Substitutions in an antibody Fv directed at cytochrome c oxidase assembly protein subunit 17

The target was eukaryotic cytochrome c oxidase assembly protein subunit 17: MGSSLTTPLNITDESKTSAKKKKICCVCLDTKKLRDECIVNLGEQKCKKYIDDHNQCLRNEGFDIK

The starting Fv, with its heavy and light chains each numbered sequentially, was: VH: QVQLQESGPGLVKPSETLSLTCTVSGGSISGRRQAWGWIRQPPGKGLEWIGSIIHTGISFYNPSLKSRVTISVDTSKNQFSLKMNSMTAADTAVYYCARESFFEIGGGGSSTTVAFDYWGQGTLVTVSS VL: QSALTQPPSVSGAPGQRVAISCTGSSADIEDLENVHWYQQLPRTAPKLLIYGNSYRPSGVPDRFSGSQSGTSASLVITGLQPEDEADYFCQSFDISLSADVFGTGTKVTVL

Predicted complex (target, then binder):
Amino acid sequence: MGSSLTTPLNITDESKTSAKKKKICCVCLDTKKLRDECIVNLGEQKCKKYIDDHNQCLRNEGFDIK
Amino acid sequence: QVQLQESGPGLVKPSETLSLTCTVSGGSISGRRQAWGWIRQPPGKGLEWIGSIIHTGISFYNPSLKSRVTISVDTSKNQFSLKMNSMTAADTAVYYCARESFFEIGGGGSSTTVAFDYWGQGTLVTVSS
Amino acid sequence: QSALTQPPSVSGAPGQRVAISCTGSSADIEDLENVHWYQQLPRTAPKLLIYGNSYRPSGVPDRFSGSQSGTSASLVITGLQPEDEADYFCQSFDISLSADVFGTGTKVTVL
């Protein structure tokens, strides 16, 4: 009778894909640029949305941002 | 020194798109510590902020209008523009462009604020069939 | 809330003092910060009159003064002059909406 399938390859390296060493200066560059451009032209008070967006991006990358 | 001038049609049919341009002279739209706004005033009524833009393209919109408004900047022409879709009679107003500028406040300039320090003369836009 | 509340009108005789209030109208409104005031003479564009609660741009007479406390701001005109007859608007920034907000406007009448 018909045989079944394929032996899967063994995956001996479960990589822990963890870019735990990402530096805060070097992630979320798009939101960082928008925040910085807003602050330079309008000041922090009017830029809370862009500050919050960048901080949320950093939280999504695993940083502890209040 | 800085002067702003609105231009565009004075009559728009219902459901059509308003397109206005503000031309800036006597100063550069690309300067730091400034932003460019649109404000409207229905006849006999108060002022309503529509939105503002920085020369880099960062923009802010009145939440009640955001779904139908786009503000853009053309630094090569020293201009910024307003498009507002789906116009109705309630959108009949004088439309102003204005500059927001940094002002130092507090003793010795320890903090800053921004305010609309230069305004165009305004252009009446009537929405009528 | 998307508006700052002002009295619709105030009036005074020449030489008198008038005051215009500007108040956040929601229980959730935090302290007003950096309230600006604009004067609009008949059939003209608004003109910046007071910025940052109490500062006057060059060319604005010192009979115009502003103050702010808590959820309210005030514009005071002393020595009222006939040319002060205009509409006056306060303006602030609502942080939660990321929006500039103007007051409802006050017509000043000189009797």

All structures and binding outcomes were predictions, with no experimental measurements behind them.

1. The first mutant changed heavy glutamine 34 to asparagine in CDR-H1, where the glutamine had only grazed target Asn41. The variant was predicted to show binding on par with the parent sequence, meaning the best design to that point, and was not kept. Heavy Asn34 grazed the same residue, which suggested that side-chain length mattered little to so marginal a contact.

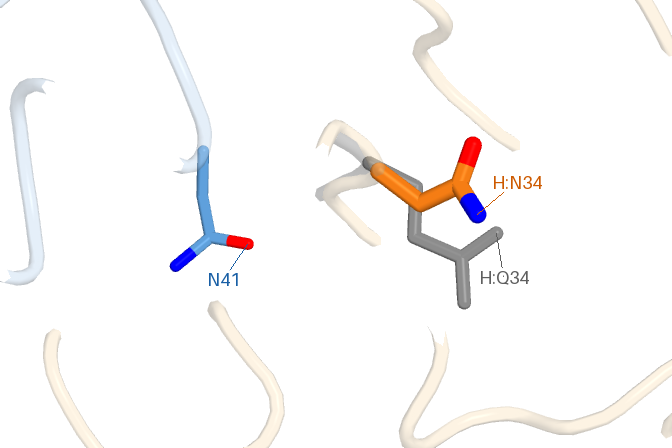
Heavy glutamine 34 (gray) to asparagine (orange), with target Asn41 (blue). These views use one predicted model apiece and draw its polar contacts as dashes; the discussion ignores those that don't recur across predictions.

2. This mutant combined heavy phenylalanine 60 to tyrosine (CDR-H2), heavy phenylalanine 102 to tyrosine (CDR-H3) and light serine 98 to isoleucine (CDR-L3). Heavy Phe60 had rested against target Cys38, Leu42 and Tyr50, and heavy Phe102 against target Asn41, Leu42 and Gly43, while light Ser98 had brushed target Lys49. Against the parent sequence, the combination lost on predicted binding and was dropped. Heavy Tyr60 retained only target Leu42, heavy Tyr102 merely skimmed target Ile39, Val40, Asn41 and Gly43, and light Ile98 brushed target Lys46 and Lys49. The added hydroxyls may have suited the nonpolar surface around target Leu42 poorly, although no single substitution could be blamed.

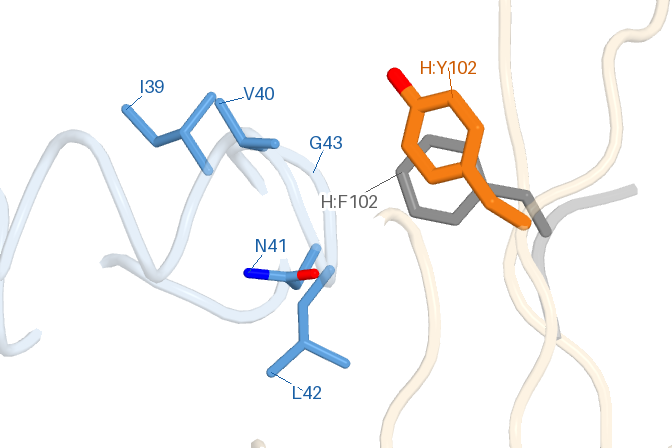
Heavy phenylalanine 102 to tyrosine, with target Ile39 through Gly43.

3. Heavy serine 59 to proline altered a CDR-H2 residue whose backbone had hydrogen-bonded to target Tyr50. The substitution had an essentially neutral influence on computed binding and was not retained. The proline stayed only loosely in touch with target Tyr50, and heavy Ile58 drew away from target Cys38 and Tyr50, while heavy Ile54 gained contact with target Glu37. The hydrogen bond therefore appeared dispensable.

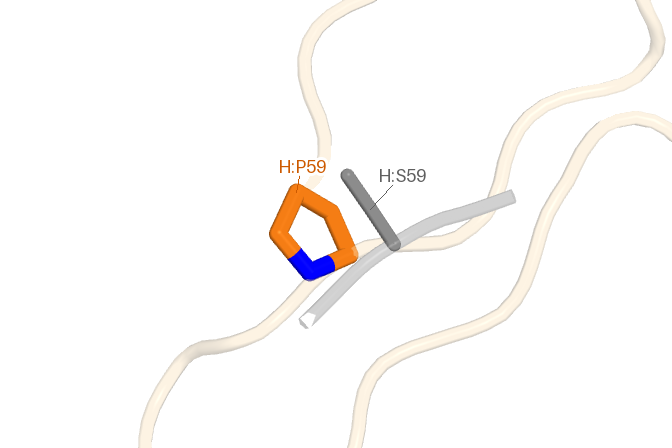
Heavy serine 59 to proline, with no target residue near enough to be drawn.

4. Heavy isoleucine 54 to proline replaced a CDR-H2 side chain that had lain against target Asn41 and Leu42. Computationally, the mutant bound comparably to the parent sequence, which stayed unchanged. The proline held target Asn41 but not Leu42. Heavy Arg32 and Ala35 lost their packing, and heavy Ile58 exchanged target Leu34 for Lys33. A compact nonpolar ring seemed an acceptable substitute despite these shifts.

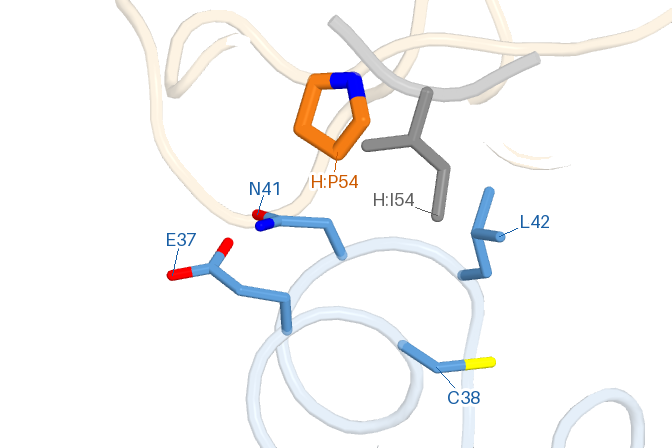
Heavy isoleucine 54 to proline, with target Glu37, Cys38, Asn41 and Leu42.

5. Light phenylalanine 93 to tyrosine added a hydroxyl to a CDR-L3 ring that had leaned on target Lys46. What the substitution did was boost predicted binding, and this mutant became the parent sequence. Light Tyr93 packed against target Gln45 as well as Lys46, although light Glu33 lost its hydrogen bond to target Gln45 and heavy Ile58 left target Glu37 and Cys38. Tyrosine probably suited the site because its ring could cover the lysine's hydrocarbon stem while its polar tip was compatible with the glutamine.

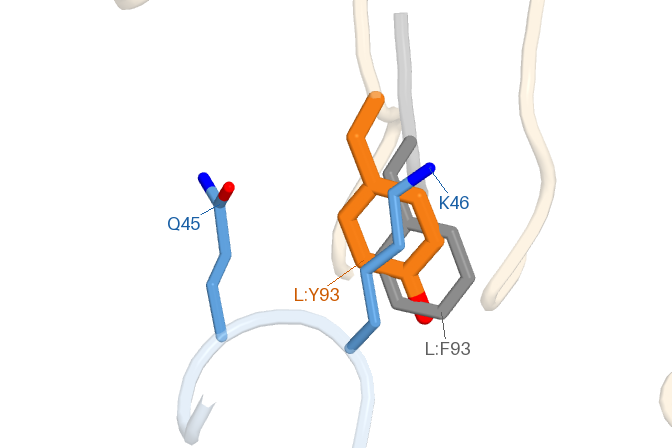
Light phenylalanine 93 to tyrosine, with target Gln45 and Lys46.

6. Three heavy residues were shortened together: glutamine 34 to asparagine and alanine 35 to glycine in CDR-H1, and valine 114 to alanine in CDR-H3. The glutamine had grazed target Asn41, the alanine had sat against target Leu42, and the valine against target Leu42 and Lys46. In the model, the variant looked like a far worse binder than the parent sequence, and it was discarded. Heavy Asn34 formed a backbone-to-backbone hydrogen bond with target Asn41, and heavy Ala114 kept contact with target Lys46 and hydrogen-bonded to it through its own backbone. However, heavy Gly35 scarcely reached target Leu42, and heavy Ala114 no longer covered it. The new bonds apparently did not repay the looser enclosure of the leucine, though the individual effects were unresolved.

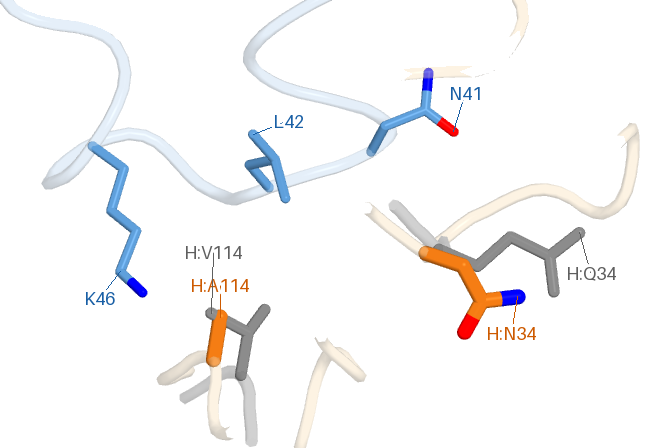
Heavy valine 114 to alanine and heavy glutamine 34 to asparagine, with target Asn41, Leu42 and Lys46.

7. Heavy arginine 33 to asparagine changed a CDR-H1 residue that had used its backbone to hydrogen-bond with target Asn41. The variant was expected to bind about as well as the parent sequence and was not adopted. Heavy Asn33 preserved that bond and added one to the backbone of target Val40. The addition presumably earned little, as often happens when polar groups must give up water to pair.

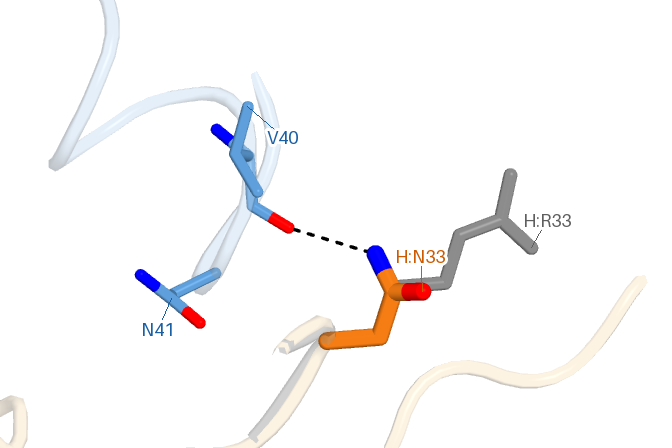
Heavy arginine 33 to asparagine, with target Val40 and Asn41.

8. Light tyrosine 93 to glutamate put an acid in place of the ring that had covered target Gln45 and Lys46. Against the parent sequence, the mutant lost on computed binding, so the tyrosine stayed. Light Glu93 packed only against target Lys46, without a salt bridge. Among other rearrangements, heavy Ala35 left target Leu42 and heavy Thr56 lost its hydrogen bond to target Glu37. A flexible, charged chain was probably a poor replacement for a broad aromatic face.

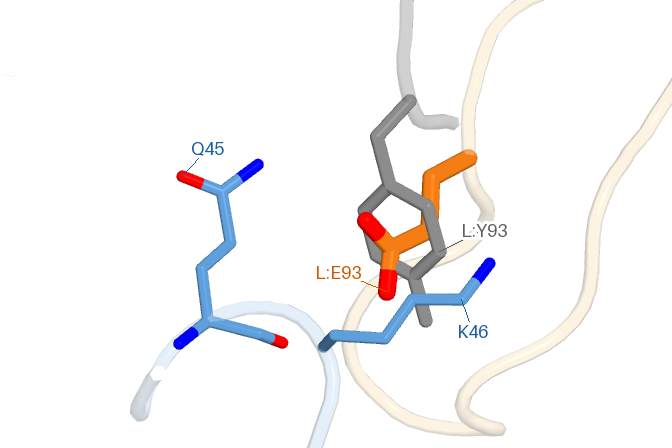
Light tyrosine 93 to glutamate, with target Gln45 and Lys46.

9. Light tyrosine 93 to aspartate exchanged the same ring, with its contacts to target Gln45 and Lys46, for a shorter acid. The substitution strongly disfavored predicted binding and was rejected. Light Asp93 lost target Gln45, yet both touched target Lys46 and formed a salt bridge with it. That lysine already had heavy Glu100 and light Asp100 as partners, so another carboxylate may have crowded like charges together while sacrificing aromatic packing.

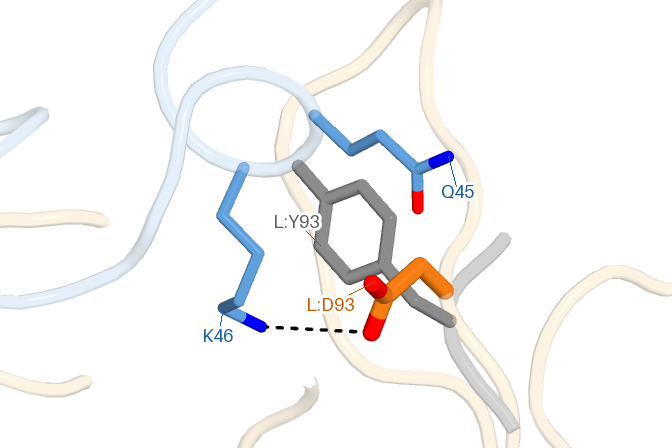
Light tyrosine 93 to aspartate, with target Gln45 and Lys46.

10. Heavy isoleucine 54 to glutamine introduced an amide where the isoleucine had met target Asn41 and Leu42. Computationally, this mutant bound far less favorably than the parent sequence, and it was set aside. No reliable placement on the target emerged, so contacts could not explain the result. Since proline had been tolerated, the position plausibly needed a compact nonpolar residue more than isoleucine itself.

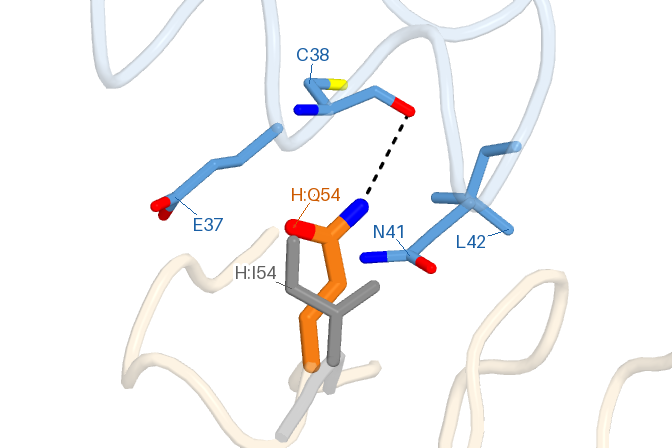
Heavy isoleucine 54 to glutamine, with target Glu37, Cys38, Asn41 and Leu42.

11. Heavy phenylalanine 102 to leucine replaced a CDR-H3 ring that by then spanned target Val40, Asn41, Leu42 and Gly43. Its effect was to boost modelled binding, and the leucine joined light Tyr93 in the parent sequence. Heavy Leu102 packed against target Leu42 alone, so breadth of contact did not explain the gain. A smaller aliphatic side chain may have fitted more easily at the end of the target helix.

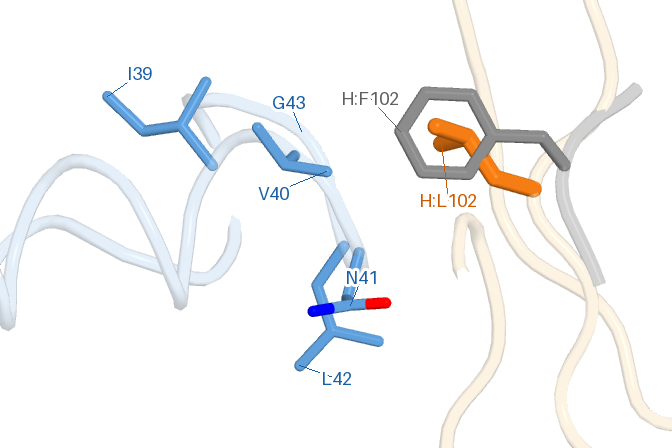
Heavy phenylalanine 102 to leucine, with target Ile39 through Gly43.

12. Heavy glutamine 34 to asparagine recurred in the new parent sequence, where the glutamine's backbone hydrogen-bonded to target Asn41. By prediction, the variant looked like neither a better nor a worse binder, and the glutamine remained. Heavy Asn34 made only glancing contact with target Asn41, which implied that the bond contributed little.

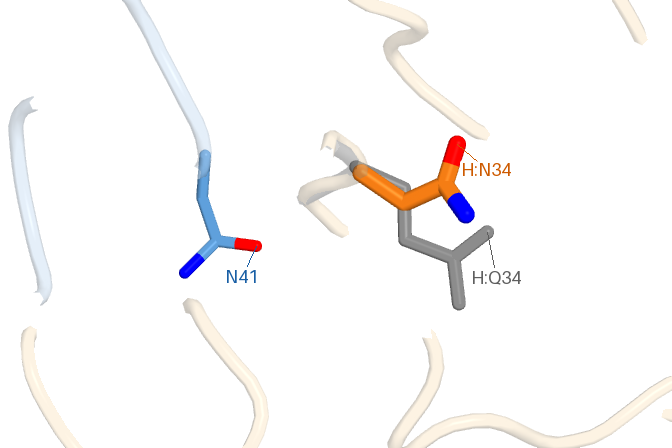
Heavy glutamine 34 to asparagine, with target Asn41.

13. This mutant carried three heavy substitutions: arginine 32 to glycine in CDR-H1, and glutamate 100 to glutamine and leucine 102 to phenylalanine in CDR-H3. The arginine had lain on target Val40, the glutamate had formed a salt bridge with target Lys46, and the leucine had met target Leu42. The variant was predicted to show far weaker binding than the parent sequence and was dropped. Its complex was too uncertain for contacts to be assigned. Reversing the favorable leucine substitution probably contributed, but the shares of the glycine and the neutralized acid could not be separated.

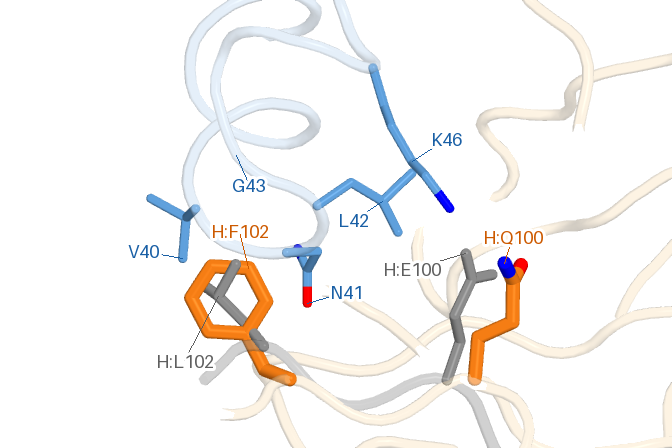
Heavy leucine 102 to phenylalanine and heavy glutamate 100 to glutamine, with target Val40 through Gly43 and Lys46.

14. Heavy glutamate 104 to serine and heavy valine 114 to proline, both in CDR-H3, accompanied light leucine 32 to glycine in CDR-L1. Only the valine had made steady contact, with target Leu42 and Lys46. Against the parent sequence, the combination won on predicted binding, and all three substitutions were carried forward. Heavy Pro114 kept the valine's partners, heavy Ser104 and light Gly32 made no lasting contact, and heavy Leu102 extended to target Gly43. Proline may have stiffened the loop while preserving its nonpolar surface, but indirect effects of the other substitutions were also possible.

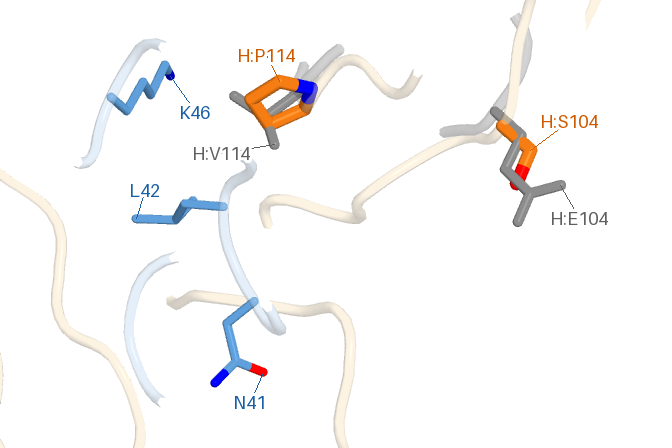
Heavy valine 114 to proline and heavy glutamate 104 to serine, with target Asn41, Leu42 and Lys46.

15. Heavy glutamate 100 to isoleucine replaced a CDR-H3 residue that had touched target Leu42 and formed a salt bridge with target Lys46. The substitution had a roughly neutral influence on computed binding and was not kept. Heavy Ile100 made no salt bridge and only brushed target Leu42. The ion pair thus seemed to offer little net benefit, perhaps because light Asp100 could still balance the lysine's charge.

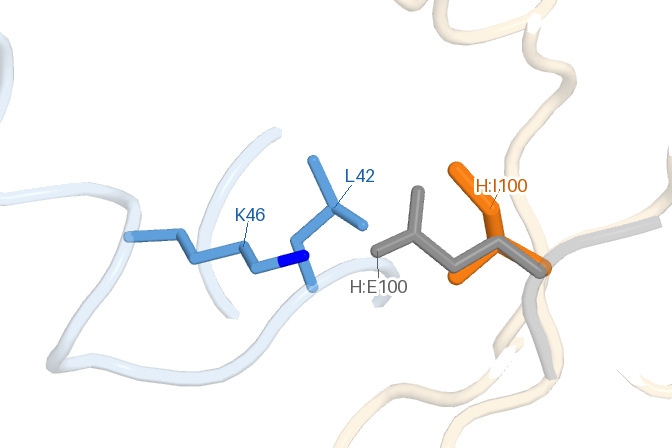
Heavy glutamate 100 to isoleucine, with target Leu42 and Lys46.

The best design overall was mutant 14, which differed from the start by heavy Leu102, Ser104 and Pro114 and light Gly32 and Tyr93. It was predicted to bind far better than the starting Fv, with moderate confidence in the modelled interface.

Its sequence was: VH: QVQLQESGPGLVKPSETLSLTCTVSGGSISGRRQAWGWIRQPPGKGLEWIGSIIHTGISFYNPSLKSRVTISVDTSKNQFSLKMNSMTAADTAVYYCARESLFSIGGGGSSTTPAFDYWGQGTLVTVSS VL: QSALTQPPSVSGAPGQRVAISCTGSSADIEDGENVHWYQQLPRTAPKLLIYGNSYRPSGVPDRFSGSQSGTSASLVITGLQPEDEADYFCQSYDISLSADVFGTGTKVTVL

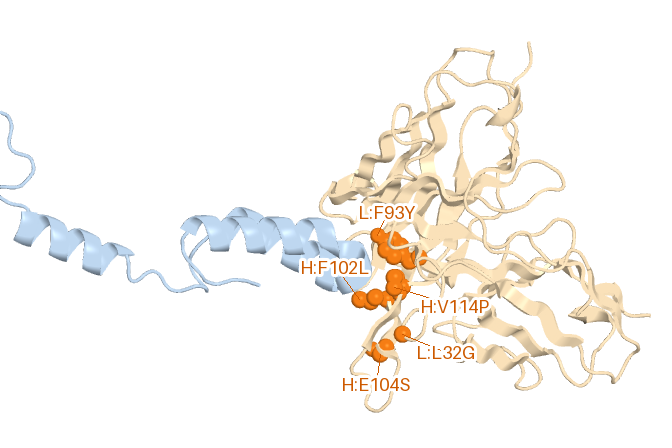
The final complex, with the target in pale blue, the Fv in pale orange and the side chains that differed from the start as orange spheres.

The predictions favored a binder that enclosed target Leu42 and covered target Lys46. Heavy Ala35, Ile54, Phe60, Leu102 and Pro114 supplied the nonpolar enclosure. Leucine was preferred to phenylalanine at heavy 102, and either isoleucine or proline served at heavy 54, whereas heavy Pro114, heavy Ser104 and light Gly32 were supported only as a group. Against target Gln45 and Lys46, the preference at light 93 was for an aromatic ring, tyrosine above phenylalanine. Light Asp100 paired with the lysine but was never varied, while the salt bridge from heavy Glu100 and the backbone hydrogen bonds from heavy 34 and 59 each appeared expendable. The predictions argued against acids at light 93 and glutamine at heavy 54 and, on the weaker evidence of combined substitutions, against tyrosines at heavy 60 and 102 or trimming heavy 35 to glycine and heavy 114 to alanine.